# Side-chain changes in a minibinder against a DUF2288 protein

The target is a DUF2288 domain-containing protein from Pseudomonadota.

Target sequence: MQPIDPQADSQPDMDPLELERVKLNQETARIAWTELQRFFAQGTVIWVSADLDLVEMGQRFTRDDAQGVAAEMERGAIARVGDDQARAWLQADASLWALVVRPWILVQE

Starting binder sequence: SGEEERARAEARRKQEELKARVKEEARREAEELARSGLSPEEIERRVQEFRRRLAREALELKEEHPGVRVIELLMFIYGLAEAILAYLKAKRAQ

In silico complex, binder last:
């Protein structure tokens, strides 16, 4: 085991996956759907079911975890945002939790 | 390096080739199912099998060409499967 650098006062003693999770959690923000229209038009906005942890899904996208992403798509737990959902969110003036994993924006109600 | 650029270019070509083939296969599948006389339940089962087969091909392409952006392919494939089901549902309602 490698010793921890004591001069890194703000660094927790976590593995790289936990550090990535903390960073992605800090980057998760509430945003109005109207702010995402350009990205919706590009087809890059991904809906994430409330059953899932948005940050954990962000980790899968970051790592291009094809098997994990395919499994959740198969379950119907994530999907590209379609026209019907987009229209509903626009009419409701919805706000969503959003996490950017370029080129994707993962959104959760 | 030039080797890396060629590998990235090859991955993009393979990705676009797969997308083109998948789109044509989706068109043929939709037409075949429209003529089939199968129940809505059986049609859904066939479209989901079609989708799963193509998703596996995308995963295999990533293994052969690591530069492939497989999540983009999956979103494309799943979108086509949904379009087939919507088309066939609309056709039955007419």
């Amino acid at each position: 085991m490698q010793p921890i650098d004591p001069q890194a006062d703000s660094q927790p003693d976590m593995d790289p996956l936990e550090l990535e999770r903390v960073k992605l959690n800090q980057e998760t923000a509430r945003i109005a759907w109207t702010e995402l229209q350009r990205f919706f038009a590009q087809g890059t906005v991904i809906w994430v079911s409330a059953d899932l942890d948005l940050v954990e899904m962000g980790q899968r996208f970051t790592r291009d975890d094809a098997q994990g992403v395919a499994a959740e798509m198969e379950r119907g737990a994530i999907a590209r945002v379609g026209d019907d959902q987009a229209r509903a969110w626009l009419q409701a003036d919805a706000s969503l939790w959003a996490l950017v994993v370029r080129p994707w924006i993962l959104v959760q109600e | 390096s030039g080797e890396e650029e060629r590998a990235r270019a090859e991955a993009r070509r393979k990705q676009e080739e797969l997308k083109a083939r998948v789109k044509e296969e989706a068109r043929r599948e939709a037409e075949e199912l429209a003529r089939s006389g199968l129940s809505p339940e059986e049609i859904e089962r066939r479209v989901q099998e079609f989708r799963r087969r193509l998703a596996r091909e995308a995963l295999e392409l990533k293994e052969e060409h690591p530069g492939v952006r497989v999540i983009e392919l999956l979103m494309f494939i799943y979108g086509l499967a949904e379009a087939i089901l919507a088309y066939l549902k609309a056709k039955r309602a007419q």

No experiment stands behind these structures or binding outcomes; all are computed predictions.

1. Introduce Met75→Tyr and what you get is a large decline in predicted binding. Met75, on the binder's third helix, nestles among the target's Ile46, Phe61, Met73 and Trp104. With tyrosine there, the binder cannot be placed reliably. A flexible methionine probably adapts to this hydrophobic patch better than a rigid ring with a polar tip.

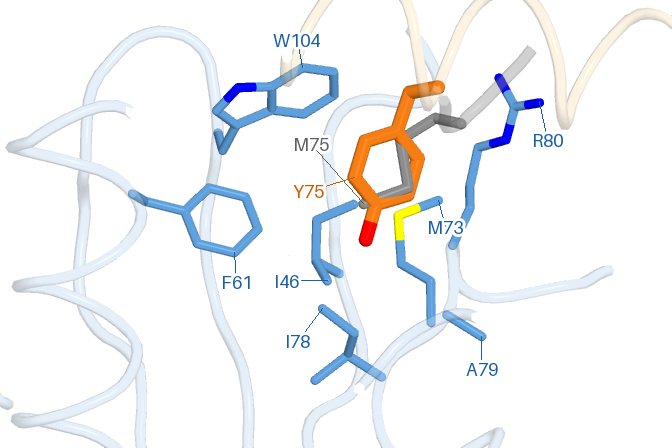
Met75→Tyr beside target Ile46, Phe61, Met73 and Trp104, with the old side chain gray, the new one orange and target residues blue. Dashes in these pictures mark polar contacts in a single prediction; a bond that most other predictions lack is treated as absent in the text.

2. When Tyr78→Ser is assessed, the mutant is predicted to perform like the running best, still the starting design. Tyr78, on the third helix, rests against target Met73 and hydrogen-bonds to target Glu74. Serine only grazes Met73, while binder Met75 gains contact with target Arg80. Either the ring contributes little or the new contact compensates. Tyrosine stays.

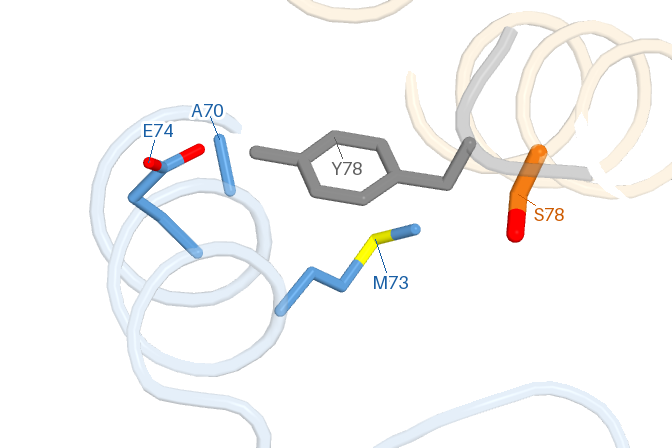
Tyr78→Ser with target Ala70, Met73 and Glu74.

3. Scoring Glu72→Ile suggests unchanged binding in the model. At this third-helix position, glutamate and isoleucine alike only brush the target's Trp104. A hydrophobic side chain presumably gains little where it has so little surface to bury. The change is not kept.

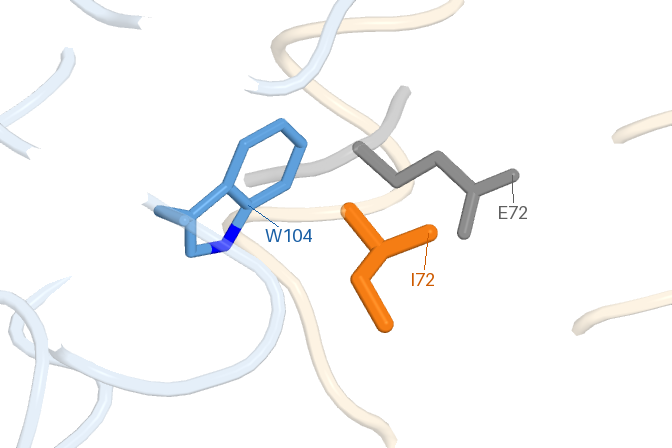
Glu72→Ile beside target Trp104.

4. With Val70→Leu applied, predicted binding is reduced. Both side chains lie against target Ala66 from the third helix, and the mutant adds a backbone hydrogen bond to target Asp64. However, binder Leu59 loses its contact with target Ala66, and binder Leu74 its contact with target Ala70. The longer side chain may prop its neighbours away from the target helix. Valine stays.

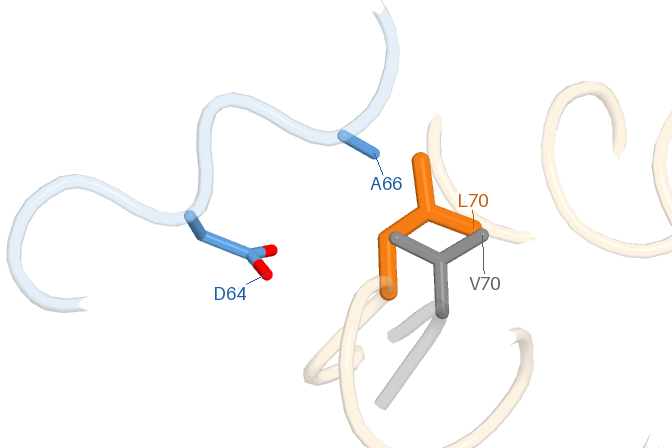
Val70→Leu with target Asp64 and Ala66.

5. Introduce Glu72→Tyr and the result is a decline in computed binding. Like the glutamate, the tyrosine makes only glancing contact with target Trp104, so the contacts do not explain the loss. The binder keeps Glu72.

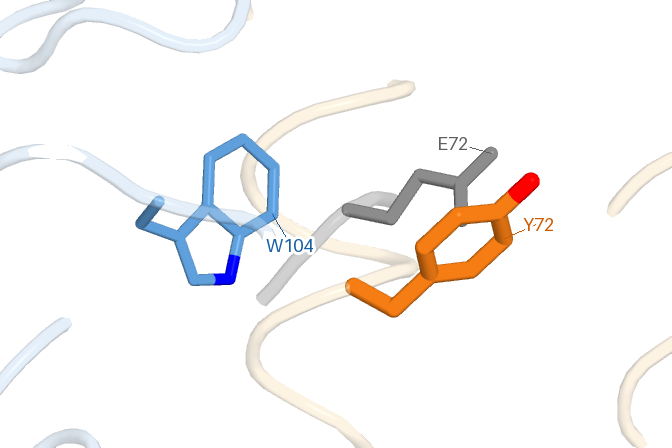
Glu72→Tyr beside target Trp104.

6. On assessment, the Ile71→Arg mutant is predicted to underperform the running best by a wide margin. Ile71, on the third helix, sits against target Phe61, Asp64, Val69 and Trp104; the mutant has no dependable bound arrangement. Despite the aspartate, this site is mostly nonpolar, and burying a charge there is probably costly. The change is dropped.

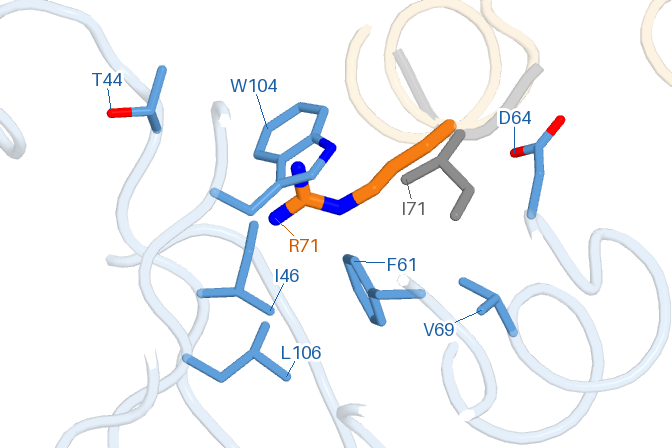
Ile71→Arg, overlaid on the earlier design's pose, with target Phe61, Asp64, Val69 and Trp104.

7. Scoring Met75→Lys suggests far poorer predicted binding. Methionine's fit against target Ile46, Phe61, Met73 and Trp104 gives way to a complex too uncertain to interpret. Lysine is similarly long and flexible, so its charge is the likely problem. Together with the tyrosine result, this points to a need for a side chain both pliable and nonpolar. Methionine stays.

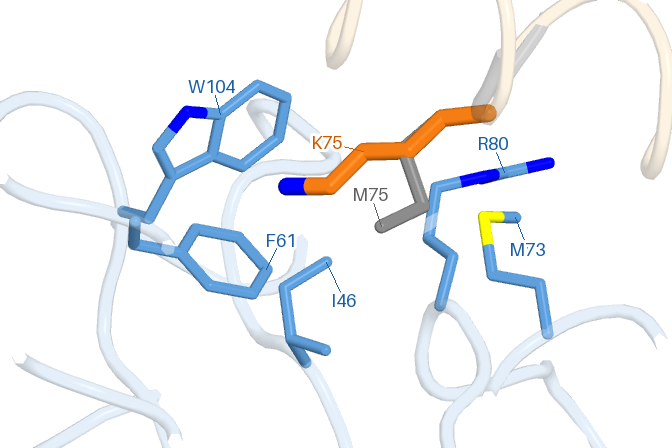
Met75→Lys, overlaid on the earlier design's pose, with target Ile46, Phe61, Met73, Arg80 and Trp104.

8. With Gln48→Ala applied, binding is predicted to be enhanced. Gln48, on the binder's second helix, has no consistent contact with the target, and alanine just reaches target Glu74. So faint a contact hardly explains the gain, though alanine's strong helical preference may steady this part of the binder. This mutant becomes the running best.

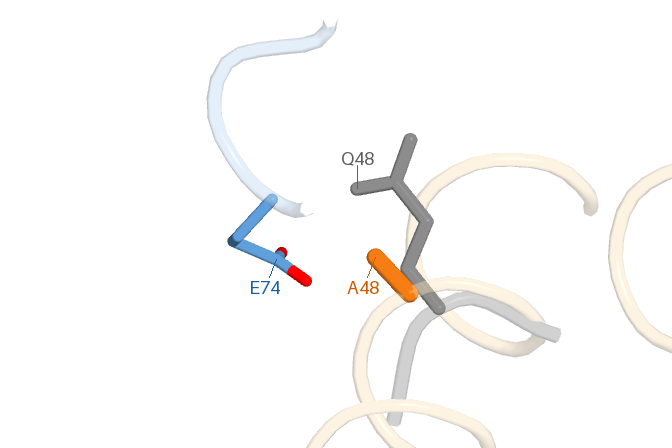
Gln48→Ala near target Glu74.

9. Introduce Ile71→Phe and what you get is a large improvement in predicted binding. In the running best, isoleucine contacts target Phe61, Val69 and Trp104. Phenylalanine keeps these partners and extends to the target's loop residues Asp64 and Asp65 and to Ala66 beside them. The larger ring probably fills the site more fully and suits its aromatic walls. The change is carried forward.

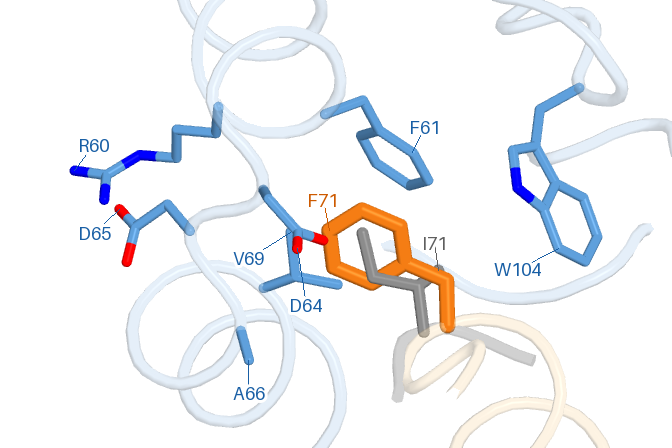
Ile71→Phe among target Phe61, Asp64, Asp65, Ala66, Val69 and Trp104.

10. When Arg52→Glu, Leu59→Arg and Glu72→Asn are assessed together, predicted binding falls far below that of the running best. On the second helix, Arg52 forms a salt bridge with target Glu74, and Leu59 covers target Ala66, Gln67 and Ala70; binder Glu72 merely skims target Trp104. The mutant yields no trustworthy complex. Repulsion from Glu74 and a bulky charge against the alanines are both plausible causes, but the effects cannot be separated. None of the changes is kept.

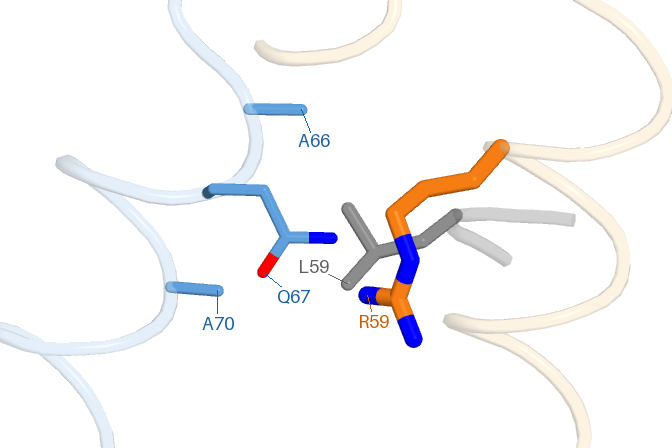
Leu59→Arg with target Ala66, Gln67 and Ala70.

11. Scoring Leu59→Tyr suggests much poorer binding in the model. Leucine lies closely against target Ala66, Gln67 and Ala70, whereas the mutant's placement is unresolved. Small alanines let helices approach closely, which may leave no room for a long ring and its hydroxyl. Leucine stays.

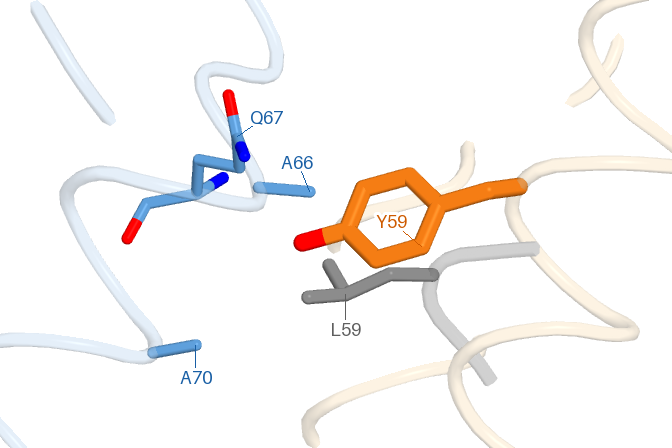
Leu59→Tyr with target Ala66, Gln67 and Ala70.

12. With Ala55→Val, Val70→Gly and Phe71→Ile applied, predicted binding is enhanced. On the second helix, Val55 lightly touches target Ala70, where alanine has no steady contact. Binder Gly70 gives up packing against target Ala66, and Ile71 gives up the ring's reach to target Asp65 and Ala66, but both make backbone hydrogen bonds to target Asp64. Binder Leu74 gains contact with target Ala66 and Val69, binder Glu82 forms a salt bridge with target Arg80, and binder Tyr78 loses its packing and hydrogen bond with target Glu74. Glycine may let the third helix settle closer to the target loop, although no change can be credited alone, and isoleucine is not shown to beat phenylalanine. All three changes enter the running best.

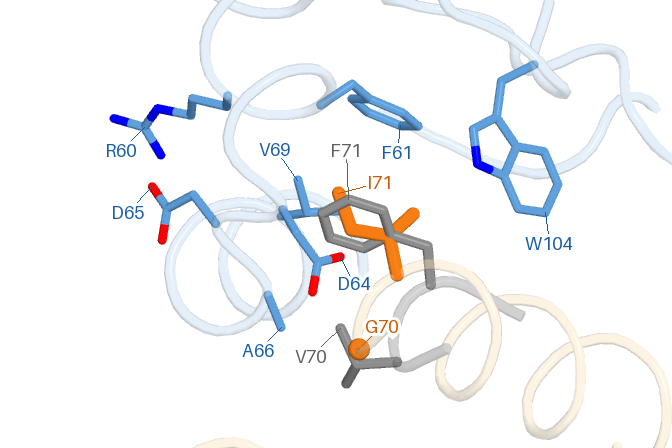
Phe71→Ile and Val70→Gly with target Phe61, Asp64, Asp65, Ala66, Val69 and Trp104.

13. Introduce Glu72→Pro and there is essentially no shift in predicted binding. Proline grazes target Asp64 as well as Trp104, and binder Met75 trades its packing against target Arg80 for a backbone hydrogen bond. Proline usually disrupts helices, but is probably tolerated here because it falls in the first turn. Glutamate is retained.

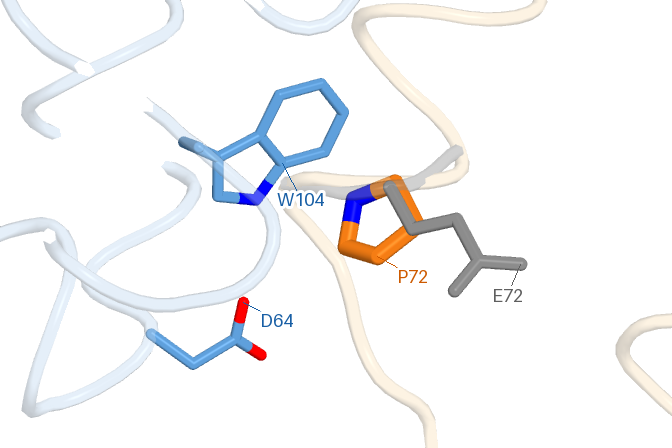
Glu72→Pro near target Asp64 and Trp104.

14. Assessed with Arg52→Met, Leu59→Phe and Ile71→Trp, the binder is predicted to underperform the running best severely. Met52 loses the salt bridge to target Glu74, while Phe59 keeps leucine's partners. Trp71 keeps isoleucine's contacts and adds a hydrogen bond to the backbone of target Phe61. Binder Tyr78 regains its hydrogen bond to target Glu74, but binder Met75 and Glu82 lose their hold on target Arg80. Lost salt bridges or crowding by the larger rings may be responsible; the mutant isolates neither and is set aside.

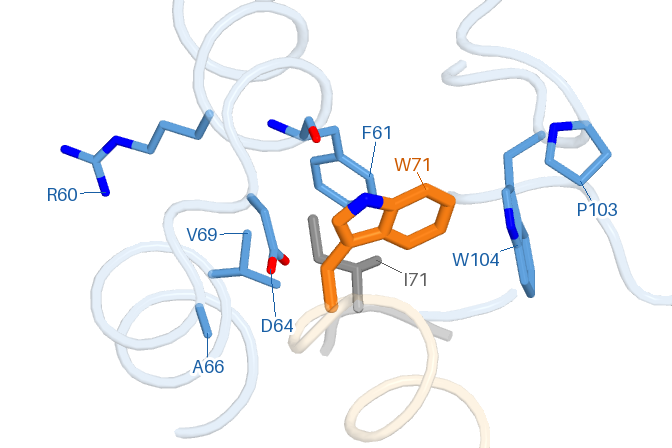
Ile71→Trp among target Phe61, Asp64, Val69 and Trp104.

15. Scoring Val68→Phe suggests that modelled binding is unchanged. In the loop before the binder's third helix, either side chain scarcely reaches target Asp64, so the ring probably finds little to bury. Binder Leu74 exchanges contact with target Ala66 for target Met73. Valine stays.

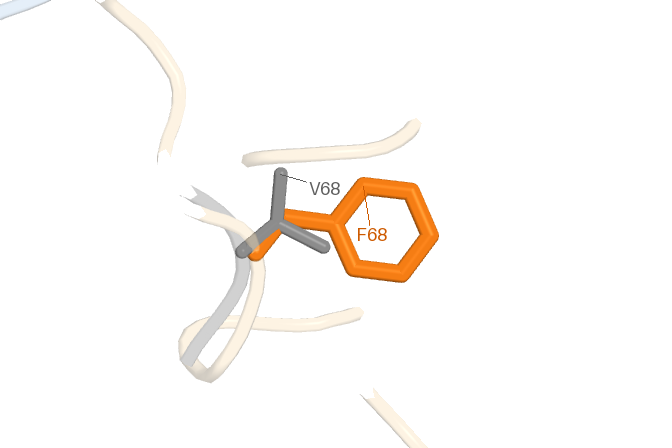
Val68→Phe, with no target residue close enough to be drawn.

16. With Tyr78→Met applied, binding is expected to be maintained. Both side chains rest against target Met73. Along with the earlier serine mutant, this suggests that binder position 78 needs no aromatic ring. The change is not adopted.

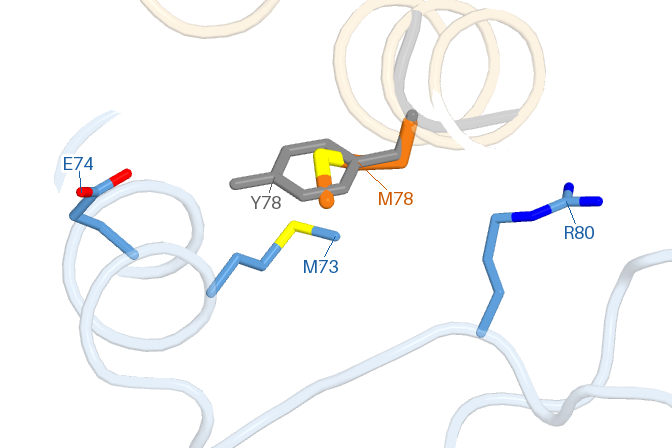
Tyr78→Met with target Met73, Glu74 and Arg80.

The best design overall is mutant 12, which differs from the start by Gln48→Ala, Ala55→Val and Val70→Gly. It is predicted to bind far better than the start, and its interface is modelled with confidence.

Final binder sequence: SGEEERARAEARRKQEELKARVKEEARREAEELARSGLSPEEIERRVAEFRRRLVREALELKEEHPGVRGIELLMFIYGLAEAILAYLKAKRAQ

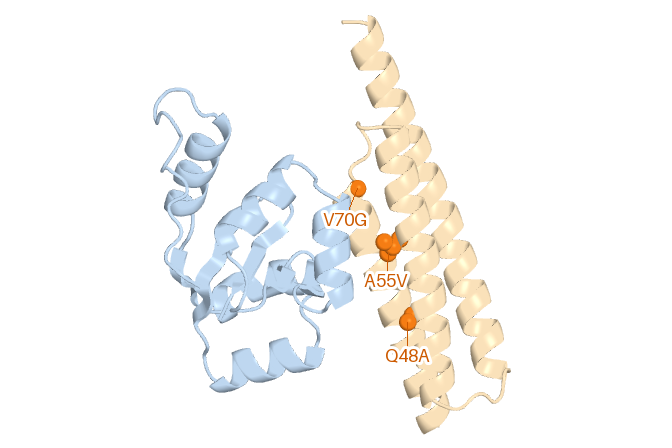
The final complex, with the target pale blue, the binder pale orange and side chains that differ from the start as orange spheres.

The predictions favor a binder that covers the target's hydrophobic patch around Phe61 and Trp104 from positions 71 and 75. Binder position 75 does best with flexible, nonpolar methionine. At 71, phenylalanine is far better than isoleucine alongside Val70, yet isoleucine serves well alongside Gly70 and Val55, where backbone hydrogen bonds reach target Asp64. Binder leucines 59 and 74 suit the target's helical face at Ala66 and Ala70, and alanine is preferred to glutamine at binder position 48.

Around this core, the favored design carries complementary charges: binder Arg51 and Arg52 pair with target Glu74, binder Lys62 with target Asp64, and binder Glu82 with target Arg80, though none is tested alone. Binder positions 68, 72 and 78 offer no predicted gain among the variants tried. The predictions argue against positive charge at 71 or 75, tyrosine at 59, 72 or 75, and leucine at 70.